# Recognizing the truncated hemoglobin YjbI with a minibinder

The site studied here, on the bacterial group 2 truncated hemoglobin YjbI, mixes basic side chains, glycine-rich loops with exposed backbone, and aromatic and aliphatic groups on helices. An 84-residue minibinder must complement this varied surface while paying for the water it displaces. All structures and outcomes below come from computation, not from an assay.

Target sequence: MQIQEPQKNTELPDNQTDLDAGGESLVFGEGDGSFQAAGGEAGLQDLVADFYRIMGERPDARRVHGMHSDAEEVSVDKLARFLSGWLGGPKRYREKYGKIHIPQAHRHLDIGVEERDAWLNCMKEAIDLQPYTPEFKTYLIAQLRVPAERSRTR

Starting binder: MSYKNVNLDDFKDVDDFIDFLDDLFDEFGINFNHKIYTELSSLSKEFVKEATEELIKSLKKGENPESAIKAFMKRISKAYKESQ

Folding the sequences together gives this model.
């Protein structure tokens, strides 16, 4: 049985939205604001665990899922640690796995538009499961499109 | 230090600059996050090269690395906003 896709209603924000209500708002892209909005390390672990579970279930993700050589728990750890630093949190990937060069790491893989889109579909579904604000959900998937596109080899 | 012996003319695309800059920021303890990644990814290789050359020149002159990198990020962010 195919994983049921979320109802598509794509409204891109005109800009990044800041909520300045007495100093409790998070500023996405500044300091660790995006990292905190994602729920910190624990939230990223939950997001990425859901992401890989979904990738193993969706038929459109079969090729991109098959490109992973690591055990799934290692793939979850790697991506969660990468996202920590990428969102402005601690550089946990570098601590455990060393430096990463995203284009170099993907240059031997056959990643086309279909694989990019499958990756993003899985991530969109995983994001939708998280206790994130609607504003952050929209922001995060838009930001992740950039490295997903940059990973294409064809 | 990675910046002292780099030849930017060998870089083929913006991704090469992004990889170099990520390493450079890390050498000085400055976070290379999704915002600067997104902004760089949207700009021409030629502009990113010019901005990176200016950053490297500042570092080679012994300017404060945090200040030089912040000036670089401001230049990139300004160019990104103007391109939207």
């Amino acid at each position: 049985m195919q994983i049921q896709e979320p109802q598509k209603n794509t409204e891109l924000p005109d800009n990044q939205t800041d909520l300045d209500a007495g100093g409790e708002s998070l500023v996405f892209g500044e300091g660790d604001g995006s990292f905190q909005a994602a729920g910190g390390e624990a939230g990223l672990q939950d997001l990425v665990a859901d992401f890989y579970r979904i990738m193993g279930e969706r038929p459109d993700a079969r090729r991109v899922h098959g490109m992973h050589s690591d055990a799934e728990e290692v793939s979850v750890d790697k991506l969660a640690r990468f996202l920590s630093g990428w969102l402005g949190g601690p550089k946990r990937y570098r601590e455990k796995y060393g430096k990463i060069h995203i284009p170099q790491a993907h240059r031997h893989l056959d990643i086309g538009v279909e694989e990019r889109d499958a990756w993003l579909n899985c991530m969109k579904e995983a994001i939708d499961l998280q206790p994130y604000t609607p504003e952050f959900k929209t922001y995060l998937i838009a930001q992740l499109r950039v490295p997903a596109e940059r990973s294409r080899t064809r | 230090m990675s910046y002292k012996n780099v030849n930017l003319d060998d870089f083929k695309d913006v991704d090469d600059f992004i990889d170099f800059l990520d390493d450079l920021f890390d050498e000085f303890g400055i976070n290379f996050n999704h915002k600067i990644y997104t902004e760089l990814s949207s700009l021409s290789k030629e502009f990113v090269k010019e901005a990176t050359e200016e950053l490297i020149k500042s570092l080679k002159k012994g300017e404060n690395p945090e200040s030089a990198i912040k000036a670089f990020m401001k230049r990139i962010s300004k160019a990104y906003k103007e391109s939207q």

Each variant is built on the best design so far and compared with it. Substitutions always refer to the binder.

## H34Q+T38E

Both positions lie in the binder's second helix. H34 sits among target W86, L87, Y139 and Q143, hydrogen bonding to S34, Y139 and the W86 backbone. T38 touches target V146 and hydrogen bonds to Q143.

H34Q+T38E yields a binder predicted to grip the target far less firmly, and the starting design stays. No reliable bound arrangement emerges. Losing the ring or placing a charge beside V146 could each be responsible.

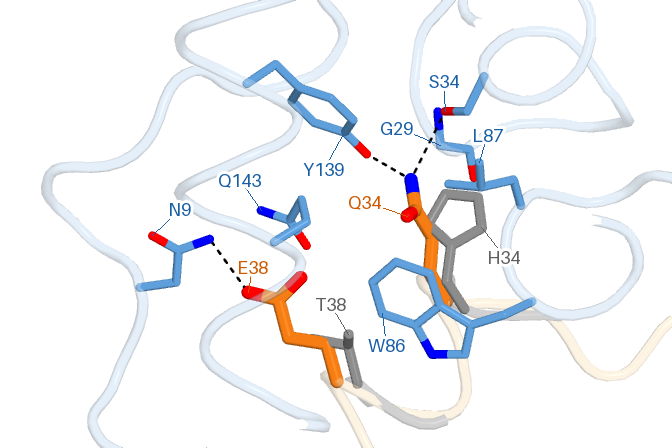
H34Q+T38E near target S34, W86, L87, Y139 and Q143, with old side chains in gray, new ones in orange and target residues in blue. Only one of the repeated predictions is pictured each time, with dashes for its possible hydrogen bonds; the text counts only contacts that most of the models share.

## S41V

S41, further along the second helix, lies against target R150.

The predicted effect of S41V is that binding gets stronger, and it is carried forward. Valine keeps the contact, probably offering a better nonpolar surface for the arginine's aliphatic stem. The binder's loop also gains hydrogen bonds to target G31 and K91, although a few other contacts lapse, including the bond from binder T38 to target Q143.

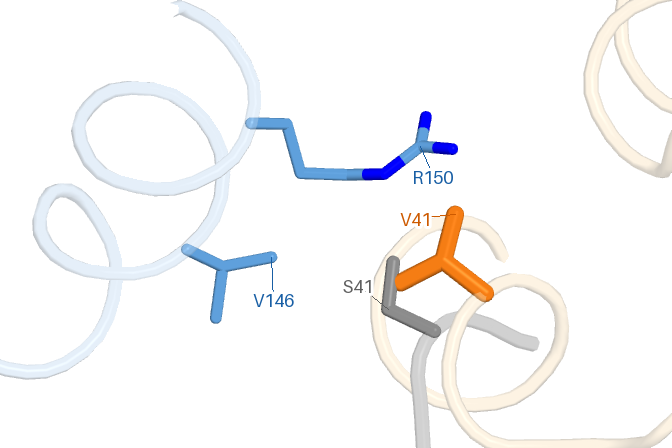
S41V beside target V146 and R150.

## D19A+Q84K

D19, in the first helix, rests against target K99. Q84, at the binder's end, only grazes target E11.

Adding D19A+Q84K should make binding no different, so neither is kept. A19 hardly reaches K99, and K84 finds no lasting partner. The carboxylate at 19 appears dispensable despite the nearby lysine.

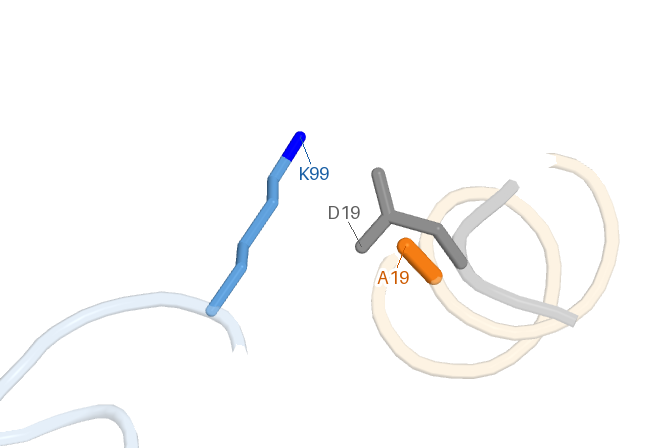
D19A beside target K99.

## K81G

K81, in the fourth helix, has no persistent contact with the target.

K81G yields a binder expected to grip just as firmly, and it is not adopted. Glycine makes no contact either, consistent with a position that contributes little in this design.

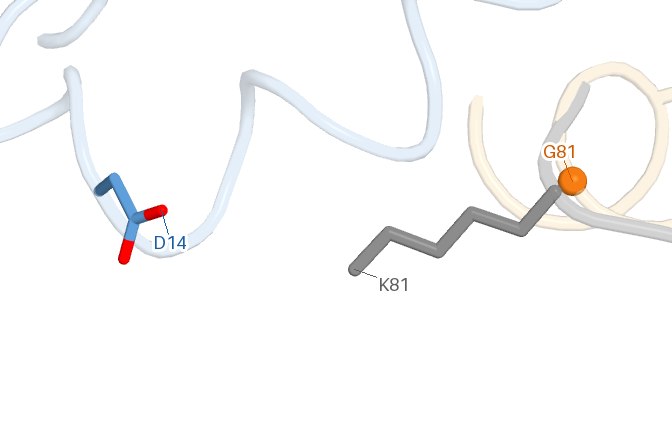
K81G with target D14.

## N33G+K81R

N33, in the loop before the second helix, hydrogen bonds to the backbone of target G29 and G31. K81 stands clear of the target.

The predicted effect of N33G+K81R is that binding gets weaker, and the pair is dropped. G33 only brushes target G85, W86 and G88, and binder F32 loses its backbone hydrogen bond to target K91. As R81 touches nothing, the missing amide at 33 is the more plausible cause.

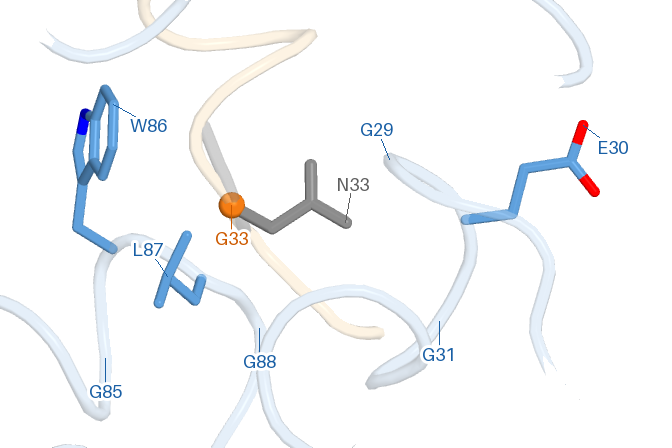
N33G among target G29, G31, G85, W86 and G88.

## H34A

H34 hydrogen bonds to target S34, pairs backbone to backbone with W86, and fits against W86, L87, Y139 and Q143.

H34A is expected to make binding much weaker, and histidine stays. Alanine retains only the contacts with W86, and the adjoining binder loop loses interactions with target G29, G31 and K91. This single substitution suggests that the imidazole both fills a pocket and steadies its neighbours.

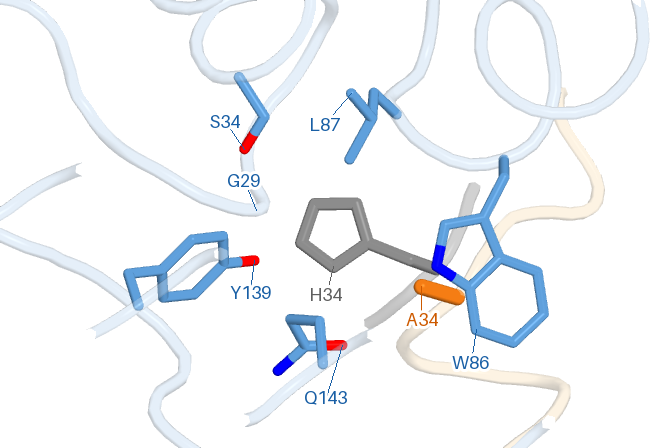
H34A among target S34, W86, L87, Y139 and Q143.

## D22I+D26E

In the first helix, D22 forms salt bridges with target K91 and R94, while D26 just reaches R94.

D22I+D26E yields a binder predicted to hold less firmly, and it is set aside. I22 has no stable partner, whereas E26 lies along R94 and forms a salt bridge with it. That new ion pair apparently fails to replace those lost at 22.

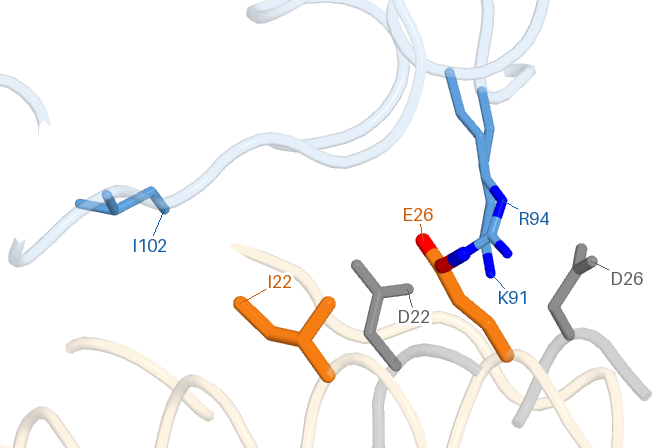
D22I+D26E facing target K91 and R94.

## D15L+T38Y

D15, early in the first helix, touches target H101 and P103 and forms a salt bridge with R150. T38 contacts target L12 and V146.

The computed effect of D15L+T38Y is that binding gets much weaker, and neither is retained. L15 merely skims H101, Y38 still meets V146, and the binder shifts on the target. The lost salt bridge, the bulky ring, or both may account for this.

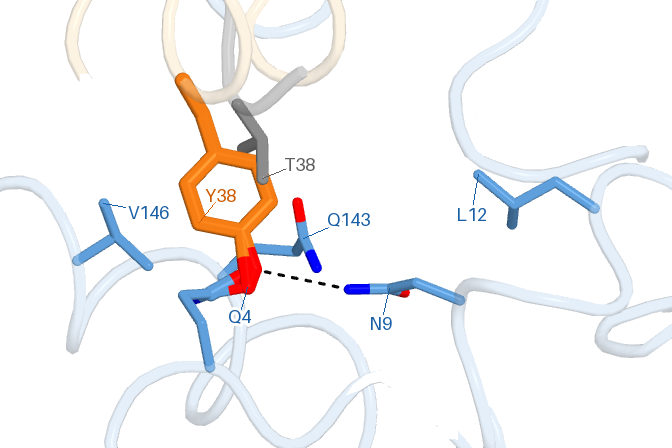
T38Y near target L12, Q143 and V146.

## D15N+D22S

These substitutions neutralize two binder aspartates: D15, paired with target R150, and D22, paired with target K91 and R94.

Adding D15N+D22S is predicted to weaken binding greatly, so both aspartates stay. N15 still hydrogen bonds to R150, but S22 loses contact. Binder D26 picks up target K91, while binder D23 loses its salt bridge to R94. Neutral polar groups seem poor replacements for charge here, although the two effects cannot be separated.

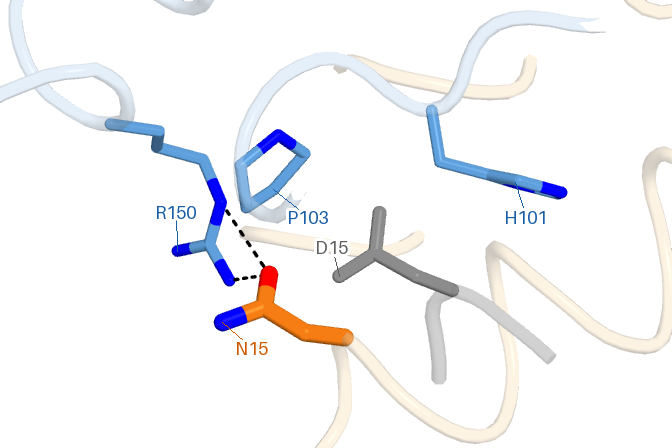
D15N near target H101, P103 and R150.

## N33Q+Y37F

N33 bonds to the backbone of target G29 and G31. Y37, in the second helix, lies against target V146 and R150 and hydrogen bonds to the latter.

N33Q+Y37F yields a binder with a looser predicted grip, and it is not kept. Q33 retains only the G31 hydrogen bond. F37 adds contacts with target I102 and P147 but cannot hydrogen bond to R150. The binder moves, and its D22 loses both salt bridges. Either the longer amide or the missing hydroxyl might cause the shift.

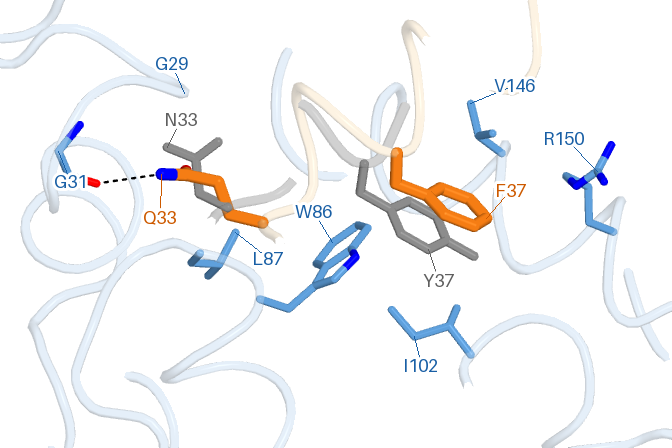
N33Q+Y37F near target G29, G31, I102, V146 and R150.

## K35R

K35, in the second helix, touches target G29.

The expected effect of K35R is that binding gets neither stronger nor weaker, so lysine remains. Arginine makes the same contact, and binder Y37 gains one with target I102. Either long, basic side chain seems adequate here.

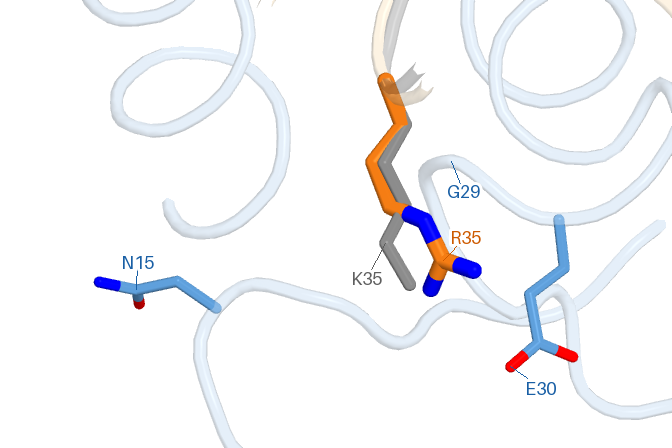
K35R near target G29 and E30.

## D13Y+F32H

Both residues are in binder loops. D13 lightly touches target H101, and F32 hydrogen bonds through its backbone to target K91.

Adding D13Y+F32H should make binding far weaker, and the variant is discarded. Y13 finds no partner, while H32 keeps the backbone bond. Elsewhere, binder D22 loses target K91 and binder Y37 loses contact with target R150. The substituted residues' own contacts do not explain so large an effect; F32 may help support the binder's fold.

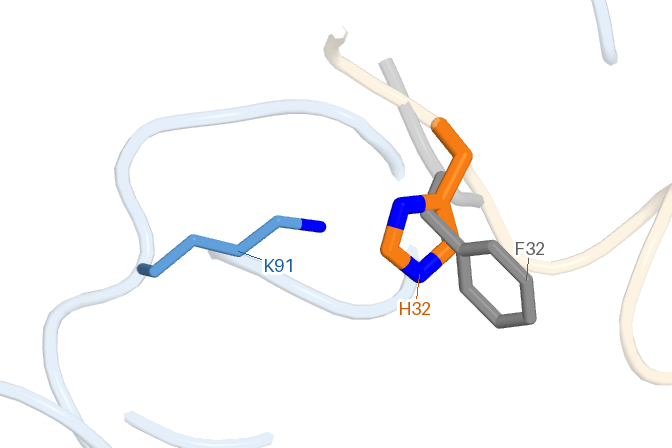
F32H beside target K91.

## D22E+T38S

D22 bridges target K91 and R94, and T38 touches target L12 and V146.

D22E+T38S yields a binder predicted to grip more firmly, and both substitutions are carried forward. E22 lies along R94 and keeps that salt bridge, giving up K91. S38 touches only V146. A longer acid may meet the arginine more comfortably, or a smaller residue at 38 may seat the helix better, but the contacts do not settle which.

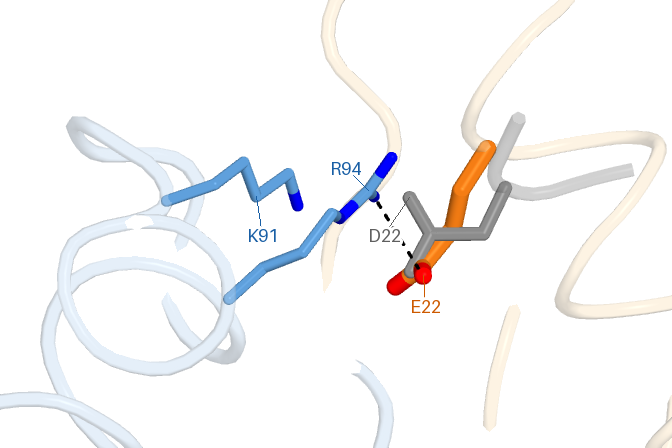
D22E facing target K91 and R94.

## K35R+M73K

K35 now touches target D14 as well as G29. M73, in the fourth helix, makes no lasting target contact.

The predicted effect of K35R+M73K is that binding gets weaker, and the pair is left behind. R35 keeps G29 and trades D14 for a salt bridge with target E30, while K73 stays off the interface. Since K35R alone made no predicted difference earlier, M73K may be disturbing the binder's own packing, though the background has also changed.

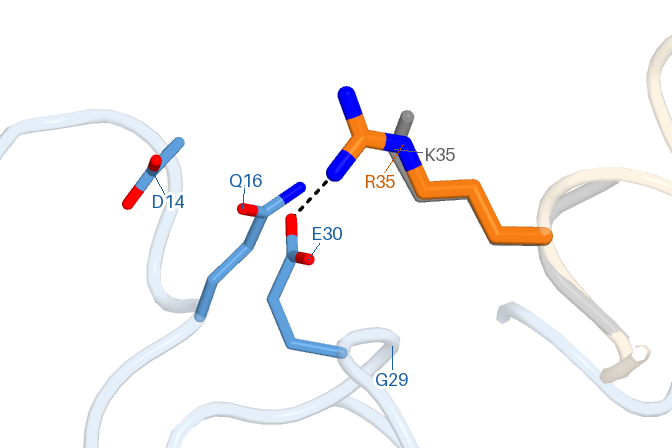
K35R near target D14, G29 and E30.

## D15N+E22K

D15 touches target H101 and pairs with R150, while E22 pairs with target R94.

Adding D15N+E22K is expected to make binding much weaker, so both acids remain. The complex can no longer be modelled with confidence. Removing one negative charge and reversing another probably spoils the attraction to this basic surface.

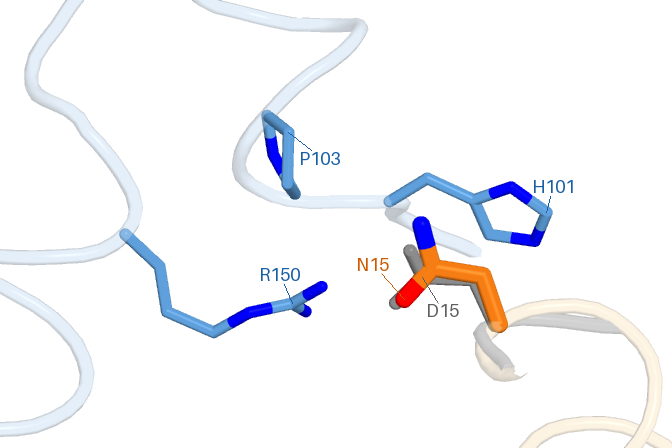
D15N near target H101, P103 and R150, with the variant laid onto the earlier design's pose.

## N33L+K35E

N33 hydrogen bonds to the backbone of target G29 and G31, and K35 touches target D14 and G29.

N33L+K35E yields a binder expected to hold far less firmly, and it is not adopted. Its placement on the target is uncertain. Leucine's side chain cannot form hydrogen bonds, and glutamate would bring negative charge near target D14 and E30, so either could contribute.

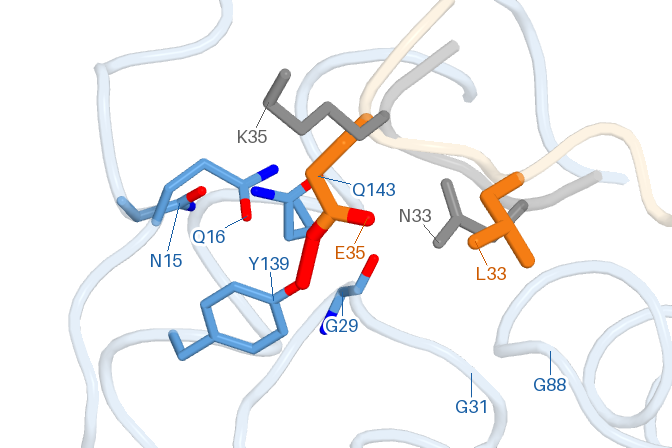
N33L+K35E near target G29, G31 and G88.

## H34N+K81L

H34 occupies its pocket and hydrogen bonds to target S34. In this design, K81 forms a salt bridge with target D14.

The modelled effect of H34N+K81L is that binding gets much weaker, and both are dropped. N34 keeps its contacts with target W86 and L87 and hydrogen bonds to Y139 and Q143, but it loses S34 and the binder shifts. L81 makes no contact. Given the result for H34A, the missing ring is the likelier cause, though the lost salt bridge may add to it.

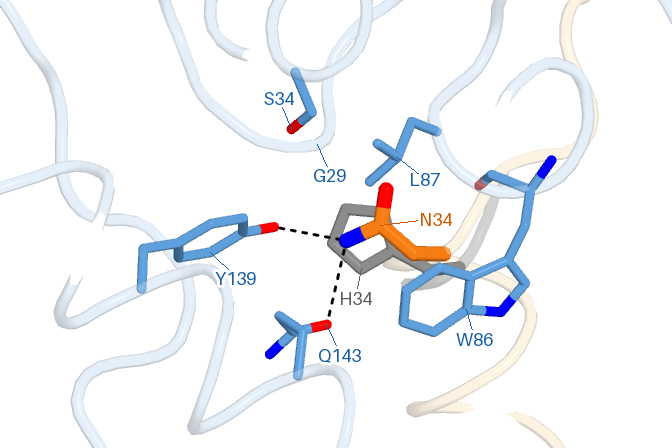
H34N among target S34, W86, L87, Y139 and Q143.

## D19L+N31I

D19 lies against target K99 and H101, hydrogen bonding to the histidine. N31, in the binder's loop, touches target G31 and hydrogen bonds to the G88 backbone.

Adding D19L+N31I is predicted to make binding tighter, and both are kept. L19 rests against K99 and H101, and I31 against G31 and G88. Binder D13 now hydrogen bonds to H101, while binder Y37 exchanges target R150 for I102. Burying nonpolar surface plausibly outweighs the lost hydrogen bonds, but neither substitution can be credited alone.

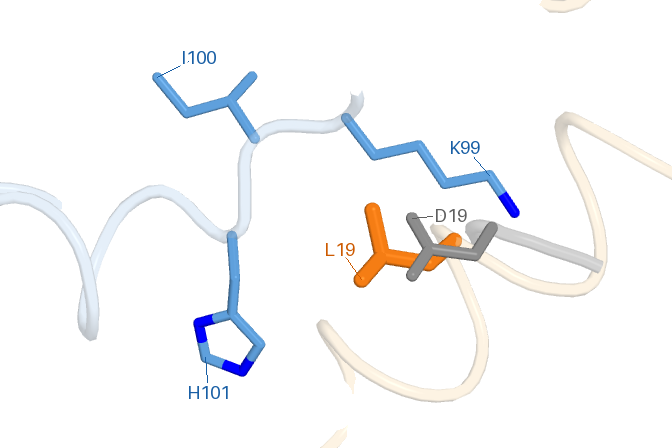
D19L beside target K99, I100 and H101.

## The resulting design

The best design overall carries D19L+D22E+N31I+T38S+S41V. It is predicted to bind far more strongly than the starting binder, with a confidently modelled interface.

Final binder: MSYKNVNLDDFKDVDDFILFLEDLFDEFGIIFNHKIYSELVSLSKEFVKEATEELIKSLKKGENPESAIKAFMKRISKAYKESQ

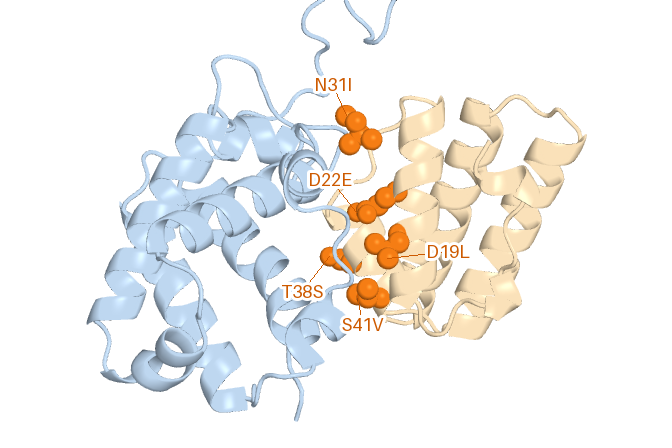
The final complex, with the target in pale blue, the binder in pale orange and the side chains that differ from the start as orange spheres.

## What this target wants

The predictions favor histidine at binder position 34, filling the pocket formed by target S34, W86, L87, Y139 and Q143. Beside it, they favor asparagine at 33 to bond with the backbone of target G29 and G31, phenylalanine at 32, and a basic residue at 35.

They also favor an acidic first helix. In the final model, binder D15 pairs with target R150, binder D23 with target R94 and K99, and binder D26 with target R94. Every variant lacking an acid at 22 is predicted to bind more weakly, although each carries a second substitution and E22 has no persistent contact in the final model.

Around these polar contacts, the predictions favor valine at 41 against target R150 and, as a pair, leucine at 19 and isoleucine at 31. Binder Y37 and a small residue at 38 cover target V146.

The predictions weigh against replacing H34, altering N33 and removing the charge at 15 or 22. Bulk or negative charge at 38, an acid at 35 and a polar ring at 32 are also suspect. Of these warnings, only the one for H34 rests on a substitution made alone.